# Refining a nanobody against a gamma carbonic anhydrase family protein

The target, a gamma carbonic anhydrase family protein from Actinomycetota, is represented by this sequence: MAVYALGDQVPDLHPSAYVHPQATVIGSVVLGAGASVWPGAVLRGDYGTITVGARTSVQDGTVVHTRRYATGLTLLRS

The starting nanobody is: EVQLVESGGGLVQPGGSLRLSCAASDYLDDTYVVGWYRQAPGKGREFVAAIVYRGRSNYADSVKGRFTISRDNSKNTVYLQMNSLRAEDTAVYYCAARRITDREYKYWGQGTQVTVSS

This is the structural model for those sequences.
């Protein structure tokens, strides 16, 4: 299972998005149209929101998480 | 294996409405994307609309404002409400499903014919 809620924080997925089975998406993560998340990547939106922009590819092994001091991150097309 | 059955197609006049249904044989959990595609004679299959269980809907530009995709999880059914129909909407409409972890739609219905004609 590649997509996880963190309590009430549930990933918001565009219907055209793709999450590889070996990727991990947790909590407040927004995947835009055509966004993709690849093997070994970890996106954890616990203190705030990670937004993956349209057609943005989160490459293999990428680790992104929010912090108490940085509660919003936007990833753009690669 | 998920089986999808479309219904609700038919003949309708321009400006009219139809509601298509896509019934799934098995429960589609919140990791599934369900979509509608259409194919007119002599053309390739064209995206129409898609919905994620607890997420967003997406529409082709040609149908925005006229078509609405929705789902009824208690009936395991996805609907396509088609309003303001035009001749160019004439096609066989297919329901399709994939998990968010699949690159391609793996489950397809047999299609339902929609004909918009005077």
């Amino acid at each position: 299972m590649a997509v996880y809620a963190l309590g009430d924080q549930v990933p918001d997925l565009h219907p055209s998005a793709y999450v590889h089975p070996q990727a991990t998406v947790i909590g407040s993560v927004v995947l835009g149209a055509g966004a993709s998340v690849w093997p070994g990547a970890v996106l954890r939106g616990d203190y705030g929101t990670i937004t993956v922009g349209a057609r943005t590819s989160v490459q293999d092994g990428t680790v992104v998480h929010t912090r108490r001091y940085a509660t919003g991150l936007t990833l753009l097309r690669s | 294996e998920v089986q999808l059955v479309e219904s609700g197609g038919g003949l309708v006049q321009p400006g009219g409405s139809l509601r298509l249904s896509c019934a799934a044989s098995d429960y589609l959990d919140d990791t599934y994307v369900v979509g509608w595609y259409r194919q007119a004679p002599g053309k390739g299959r064209e995206f129409v609309a898609a919905i994620v269980y607890r997420g967003r809907s997406n529409y082709a530009d040609s149908v925005k404002g006229r078509f609405t995709i929705s789902r009824d999880n208690s009936k395991n059914t996805v609907y396509l409400q088609m309003n303001s129909l035009r001749a160019e909407d004439t096609a066989v409409y297919y329901c399709a499903a994939r998990r968010i972890t699949d690159r391609e739609y793996k489950y397809w219905g047999q299609g339902t014919q929609v004909t918009v004609s005077s």

The site lies mainly in loops near the target's N-terminus, including the stretch from D12 to P21, with V30 and L31 in an adjoining strand. Numbering is sequential along each chain, not by an antibody scheme.

All structures and binding effects here come from computation, and none has been measured. Each step changes the nanobody and compares it with the reference, the best design so far, which is initially the starting sequence.

## Step 1: I100F

In CDR3, I100F is predicted to be neutral. Both residues contact target L13 and A17 and form a backbone hydrogen bond with V19. Phenylalanine loses the packing against V19, while binder T31 gains contact with target M1, perhaps an even trade. The reference keeps I100.

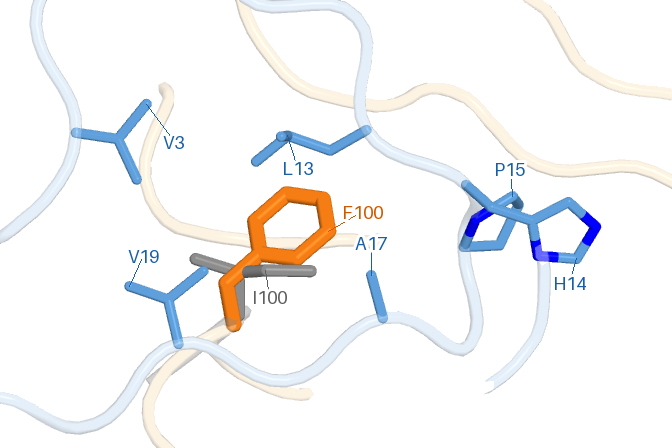
I100F near target L13, A17 and V19, with the old side chain gray, the new one orange and target residues blue. The close-ups each come from a single predicted structure, whose polar contacts are dashed; some don't hold up in repeat predictions, and the text doesn't count them.

## Step 2: A50S and R103N

Pairing A50S in CDR2 with R103N in CDR3 is predicted to be strongly deleterious. In the reference, A50 touches target P15 and R103 lies against target Y18. The variant cannot be placed reliably, and neither change can be blamed individually. Both are dropped.

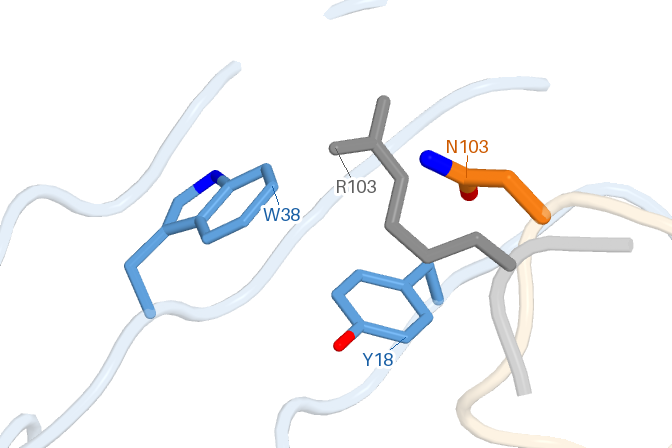
R103N, overlaid on the earlier design's pose, near target Y18 and W38.

## Step 3: T101V

The prediction for T101V in CDR3 is deleterious. Valine replaces the hydroxyl with a methyl group, keeps the contact with target P21 and adds one with V19. These contacts do not explain the loss, though the position may prefer some polarity. T101 stays.

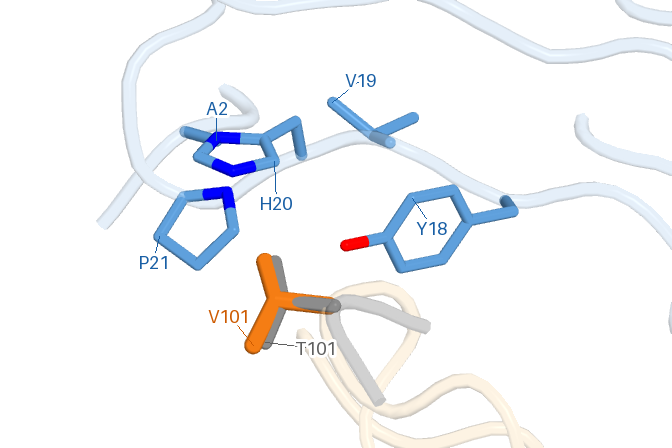
T101V beside target V19 and P21.

## Step 4: R103S

On its own, R103S in CDR3 is predicted to be strongly deleterious. No convincing complex emerges. Arginine's long, flat-tipped side chain suits an aromatic ring such as that of target Y18, which serine is probably too short to cover. R103 is retained.

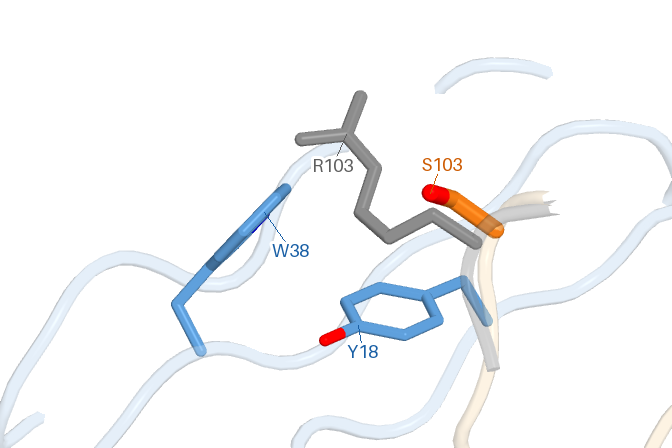
R103S, overlaid on the earlier design's pose, near target Y18 and W38.

## Step 5: R98S

A strongly deleterious effect is predicted for R98S in CDR3. R98 hydrogen-bonds to the target backbone at P15 and A17, and without it the binding mode is uncertain. Serine presumably cannot donate hydrogen bonds across the same distance, and the arginine stays.

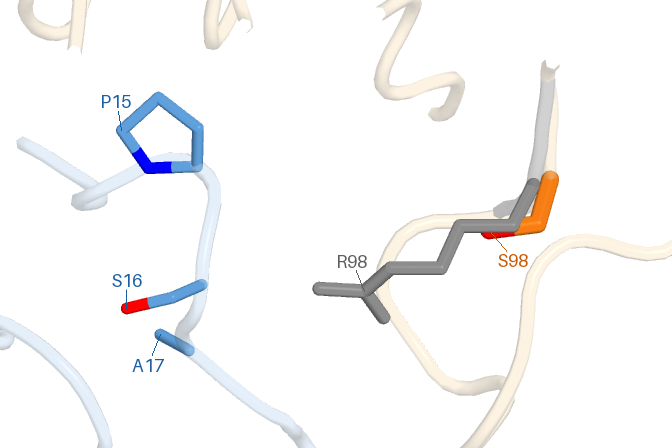
R98S, overlaid on the earlier design's pose, near target P15, S16 and A17.

## Step 6: R56Y

The CDR2 change R56Y is predicted to be strongly deleterious. R56 forms a salt bridge with target D12, contacts H14 and hydrogen-bonds to the L31 backbone. Tyrosine offers bulk without positive charge, which may be why the variant finds no dependable position. It is discarded.

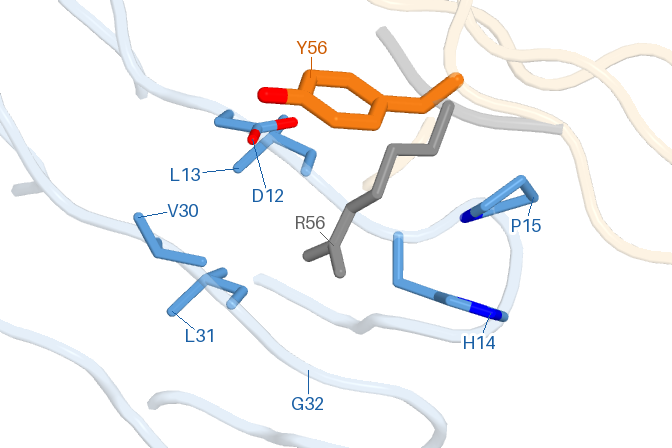
R56Y, overlaid on the earlier design's pose, near target D12, H14 and L31.

## Step 7: D30F

In CDR1, D30F is predicted to be beneficial. Aspartate has no lasting contact with the target, whereas phenylalanine nestles against V3, Y4, A5, V10 and P11. Covering this largely nonpolar patch probably accounts for the gain.

Binder R54 and R56 also gain hydrogen bonds to the target backbone at V10 and D12, respectively. This variant becomes the reference.

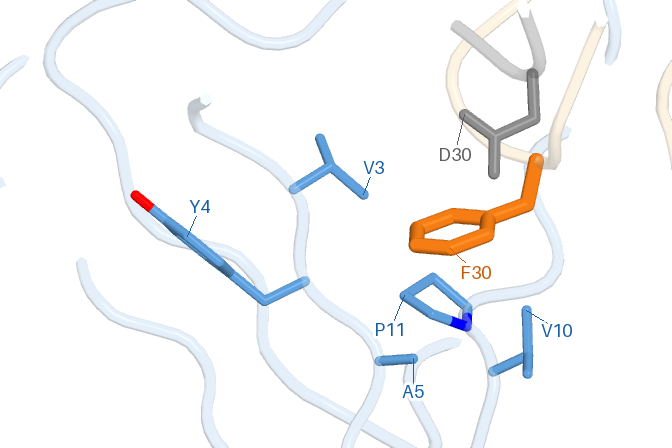
D30F among target V3, Y4, A5, V10 and P11.

## Step 8: V52T and N58D

Together, V52T and N58D in CDR2 are predicted to be beneficial. Threonine keeps valine's contacts with target L13 and P15 and adds a hydrogen bond to the L13 backbone. D58, like asparagine, rests against target H14 and P15. The new bond may help, but the two effects cannot be separated. Both changes enter the reference.

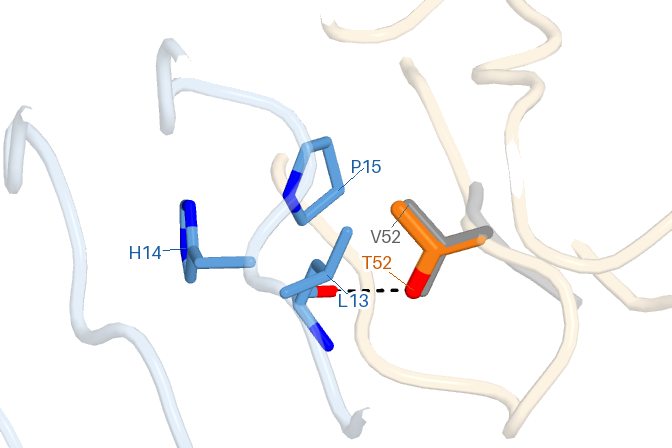
V52T beside target L13, H14 and P15.

## Step 9: A50I

Enlarging a CDR2 side chain with A50I is predicted to be strongly deleterious. Alanine meets target P15 with just a methyl group. The isoleucine variant has no well-defined placement, suggesting little spare room beside the proline. A50 remains.

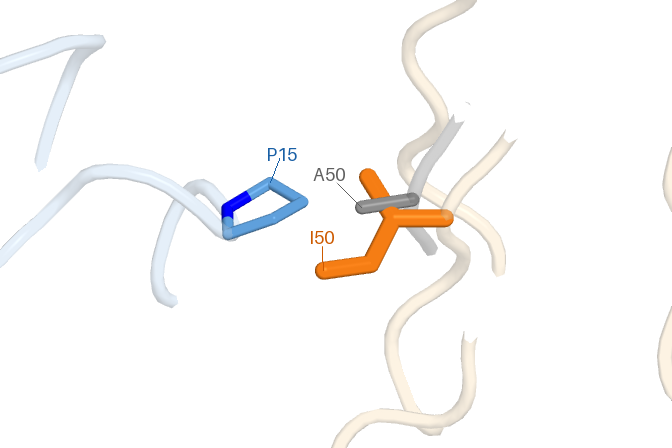
A50I beside target P15.

## Step 10: R56L

For R56L in CDR2, the predicted effect is strongly deleterious. Leucine might supply some of arginine's packing along target D12, L13 and H14, but cannot form its salt bridge with D12. As with tyrosine, no trustworthy complex results, so R56 stays.

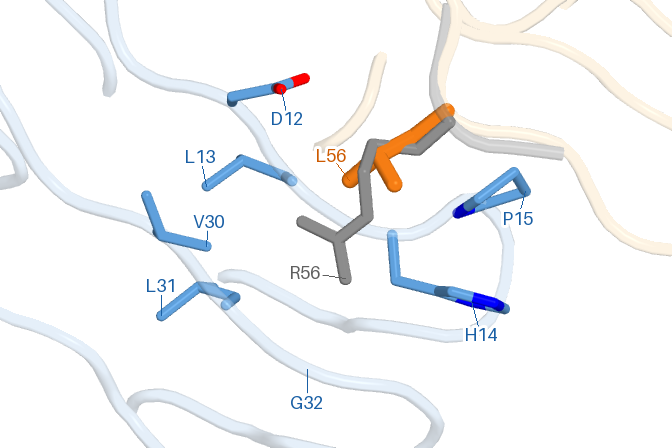
R56L near target D12, L13 and H14.

## Step 11: V33M and S57R

The combination of V33M in CDR1 and S57R in CDR2 is predicted to be strongly deleterious. Methionine extends valine's contact with target P15 to L13, while position 57 only grazes H14 and P15 either way. Binder T52 loses its hold on target L13, including the hydrogen bond. Crowding by methionine is plausible but is not tested alone. Neither change is kept.

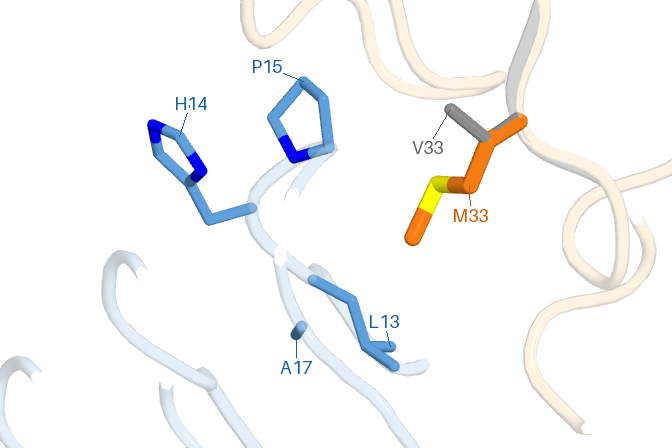
V33M near target L13 and P15.

## Step 12: I100F

On the current reference, I100F in CDR3 is predicted to be beneficial. Phenylalanine again keeps the contacts with target L13 and A17 and the backbone bond to V19, while giving up packing against V19. Binder T52 also loses its bond to target L13, so the contacts do not explain the gain.

The same change was neutral before F30, T52 and D58 arrived, suggesting that its value depends on context. F100 joins the reference.

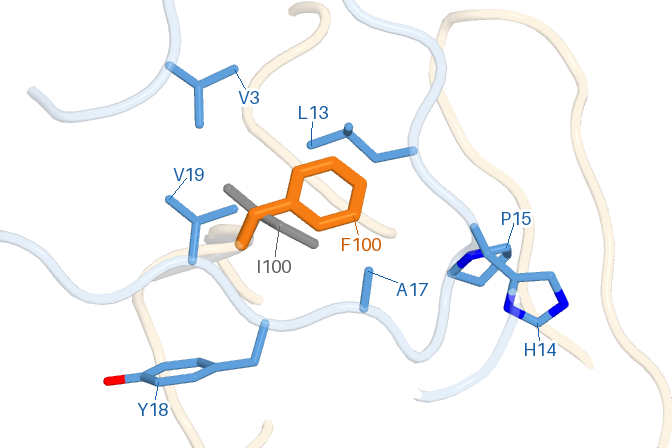
I100F near target L13, A17, Y18 and V19.

## Step 13: F100L

At the same CDR3 position, F100L is predicted to be strongly deleterious. Leucine preserves the L13 contact and the V19 backbone bond, but touches target V3 instead of A17. Isoleucine and phenylalanine both reach A17, so shape may matter beyond simple hydrophobicity. F100 is retained.

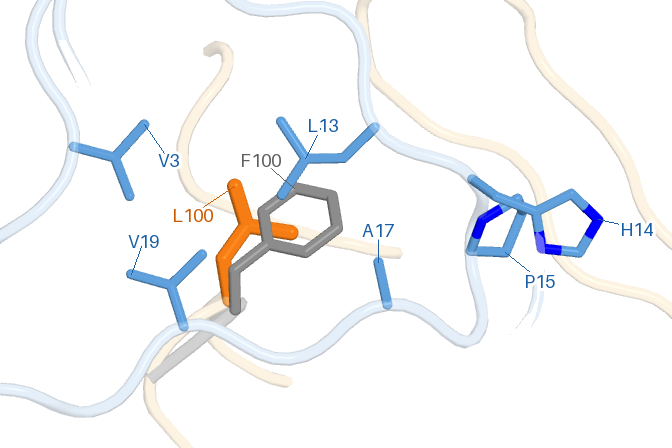
F100L near target V3, L13, A17 and V19.

## Step 14: R56E and R103K

R56E in CDR2 with R103K in CDR3 is predicted to be deleterious. Glutamate gives up arginine's salt bridge and backbone hydrogen bonds and puts a negative charge near target D12. Lysine still contacts target Y18. Binder R54 now bridges to D12, losing its hold on V10, which may soften the damage. Charge reversal is the likelier cause, although it is not isolated. Both changes are dropped.

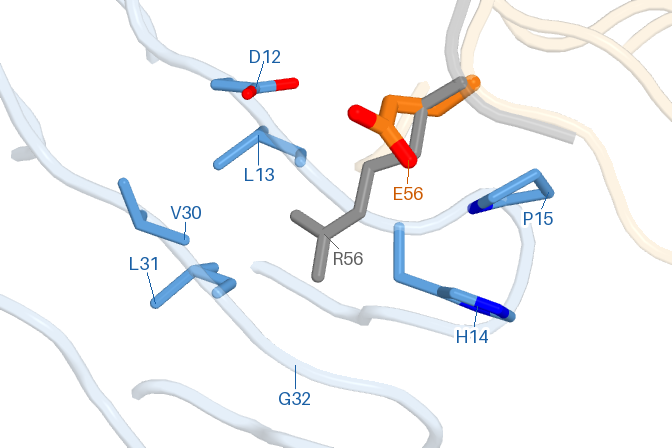
R56E near target D12, L13, H14 and L31.

## Step 15: T101S

The prediction for T101S in CDR3 is neutral. Serine keeps both the hydroxyl and the contact with target P21. Taken with the valine result, this hints that the hydroxyl matters more than the methyl group. The reference keeps T101.

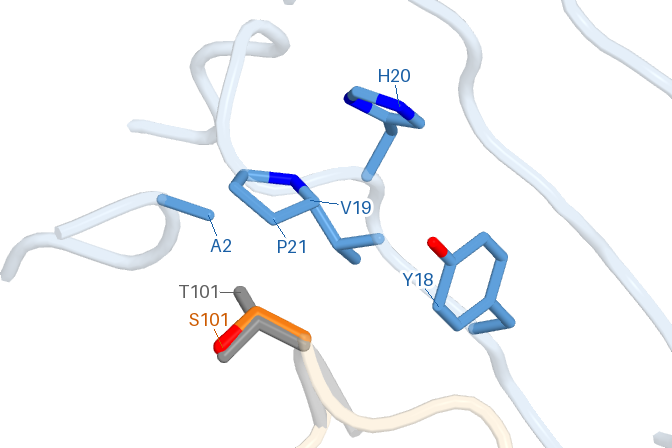
T101S near target V19, H20 and P21.

## Step 16: T31R

In CDR1, T31R is predicted to be neutral. Threonine's packing against target M1 and V3 gives way to a hydrogen bond with the V3 backbone, apparently an interaction of similar worth. T31 remains.

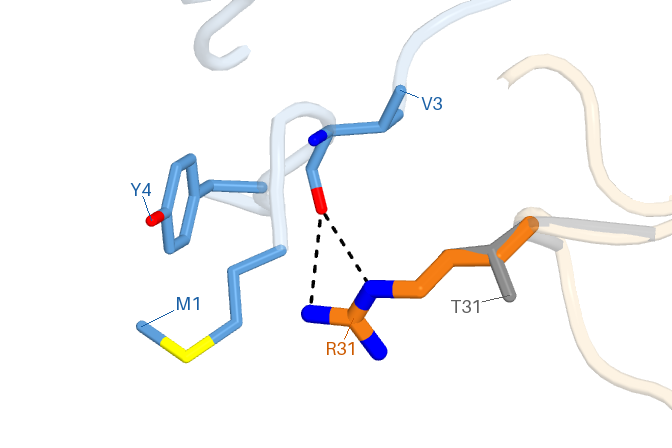
T31R near target M1, V3 and Y4.

## Step 17: S57A

Removing a CDR2 hydroxyl with S57A is predicted to be neutral. Serine only brushes target H14 and P15, and alanine brushes P15 alone, so this position probably contributes little. The change is not adopted.

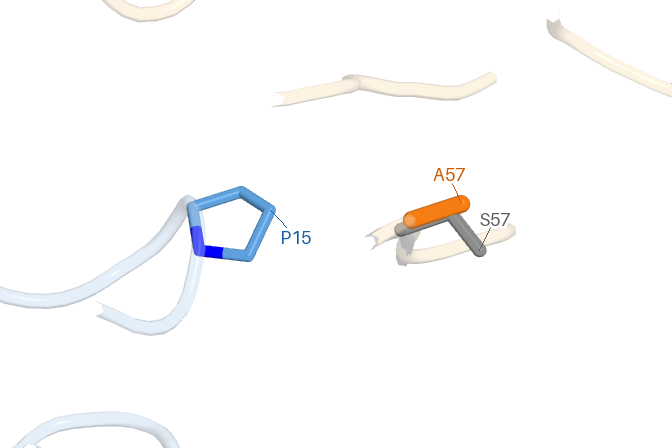
S57A near target P15.

## Step 18: F100L and R103D

Within CDR3, F100L with R103D is predicted to be strongly deleterious. Leucine again exchanges target A17 for V3, and the short aspartate hardly reaches target Y18. Because F100L alone already carries a large predicted penalty, the share due to R103D is unclear. Neither is kept.

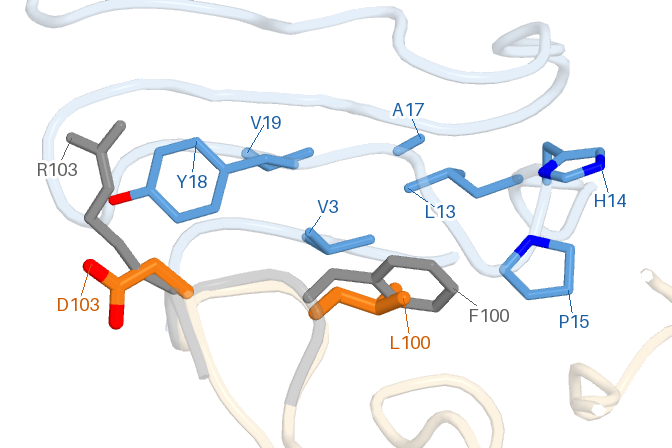
F100L and R103D near target V3, L13, A17, Y18 and V19.

## The resulting design

The best design is the reference from step 12, carrying D30F, V52T, N58D and I100F. Its interface is modelled with confidence, and it is predicted to bind far better than the starting nanobody.

Its sequence is: EVQLVESGGGLVQPGGSLRLSCAASDYLDFTYVVGWYRQAPGKGREFVAAITYRGRSDYADSVKGRFTISRDNSKNTVYLQMNSLRAEDTAVYYCAARRFTDREYKYWGQGTQVTVSS

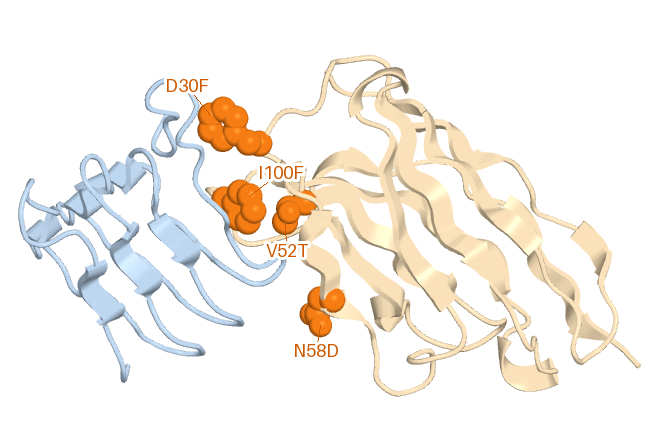
The final complex, with the target pale blue, the nanobody pale orange and side chains that differ from the start as orange spheres.

## What this target wants from a binder

The predictions favor phenylalanine at binder position 30, covering the target patch of V3, Y4, A5, V10 and P11. In the final context they also favor phenylalanine at 100, against target L13 and A17, with its backbone bonded to V19.

Arginine is favored at binder 56 for the salt bridge to target D12, at 98 for hydrogen bonds to the P15 and A17 backbone, and at 103 for contact with Y18. Around target P15, the preferred binder residues are compact: V33, A50 and the jointly introduced T52 and D58. Position 101 appears to suit a small hydroxyl-bearing side chain, while 31 tolerates arginine and 57 alanine.

The predictions argue against removing the positive charge at 56, shortening 98 or 103 to serine, adding bulk at 50, and placing leucine at 100 or valine at 101.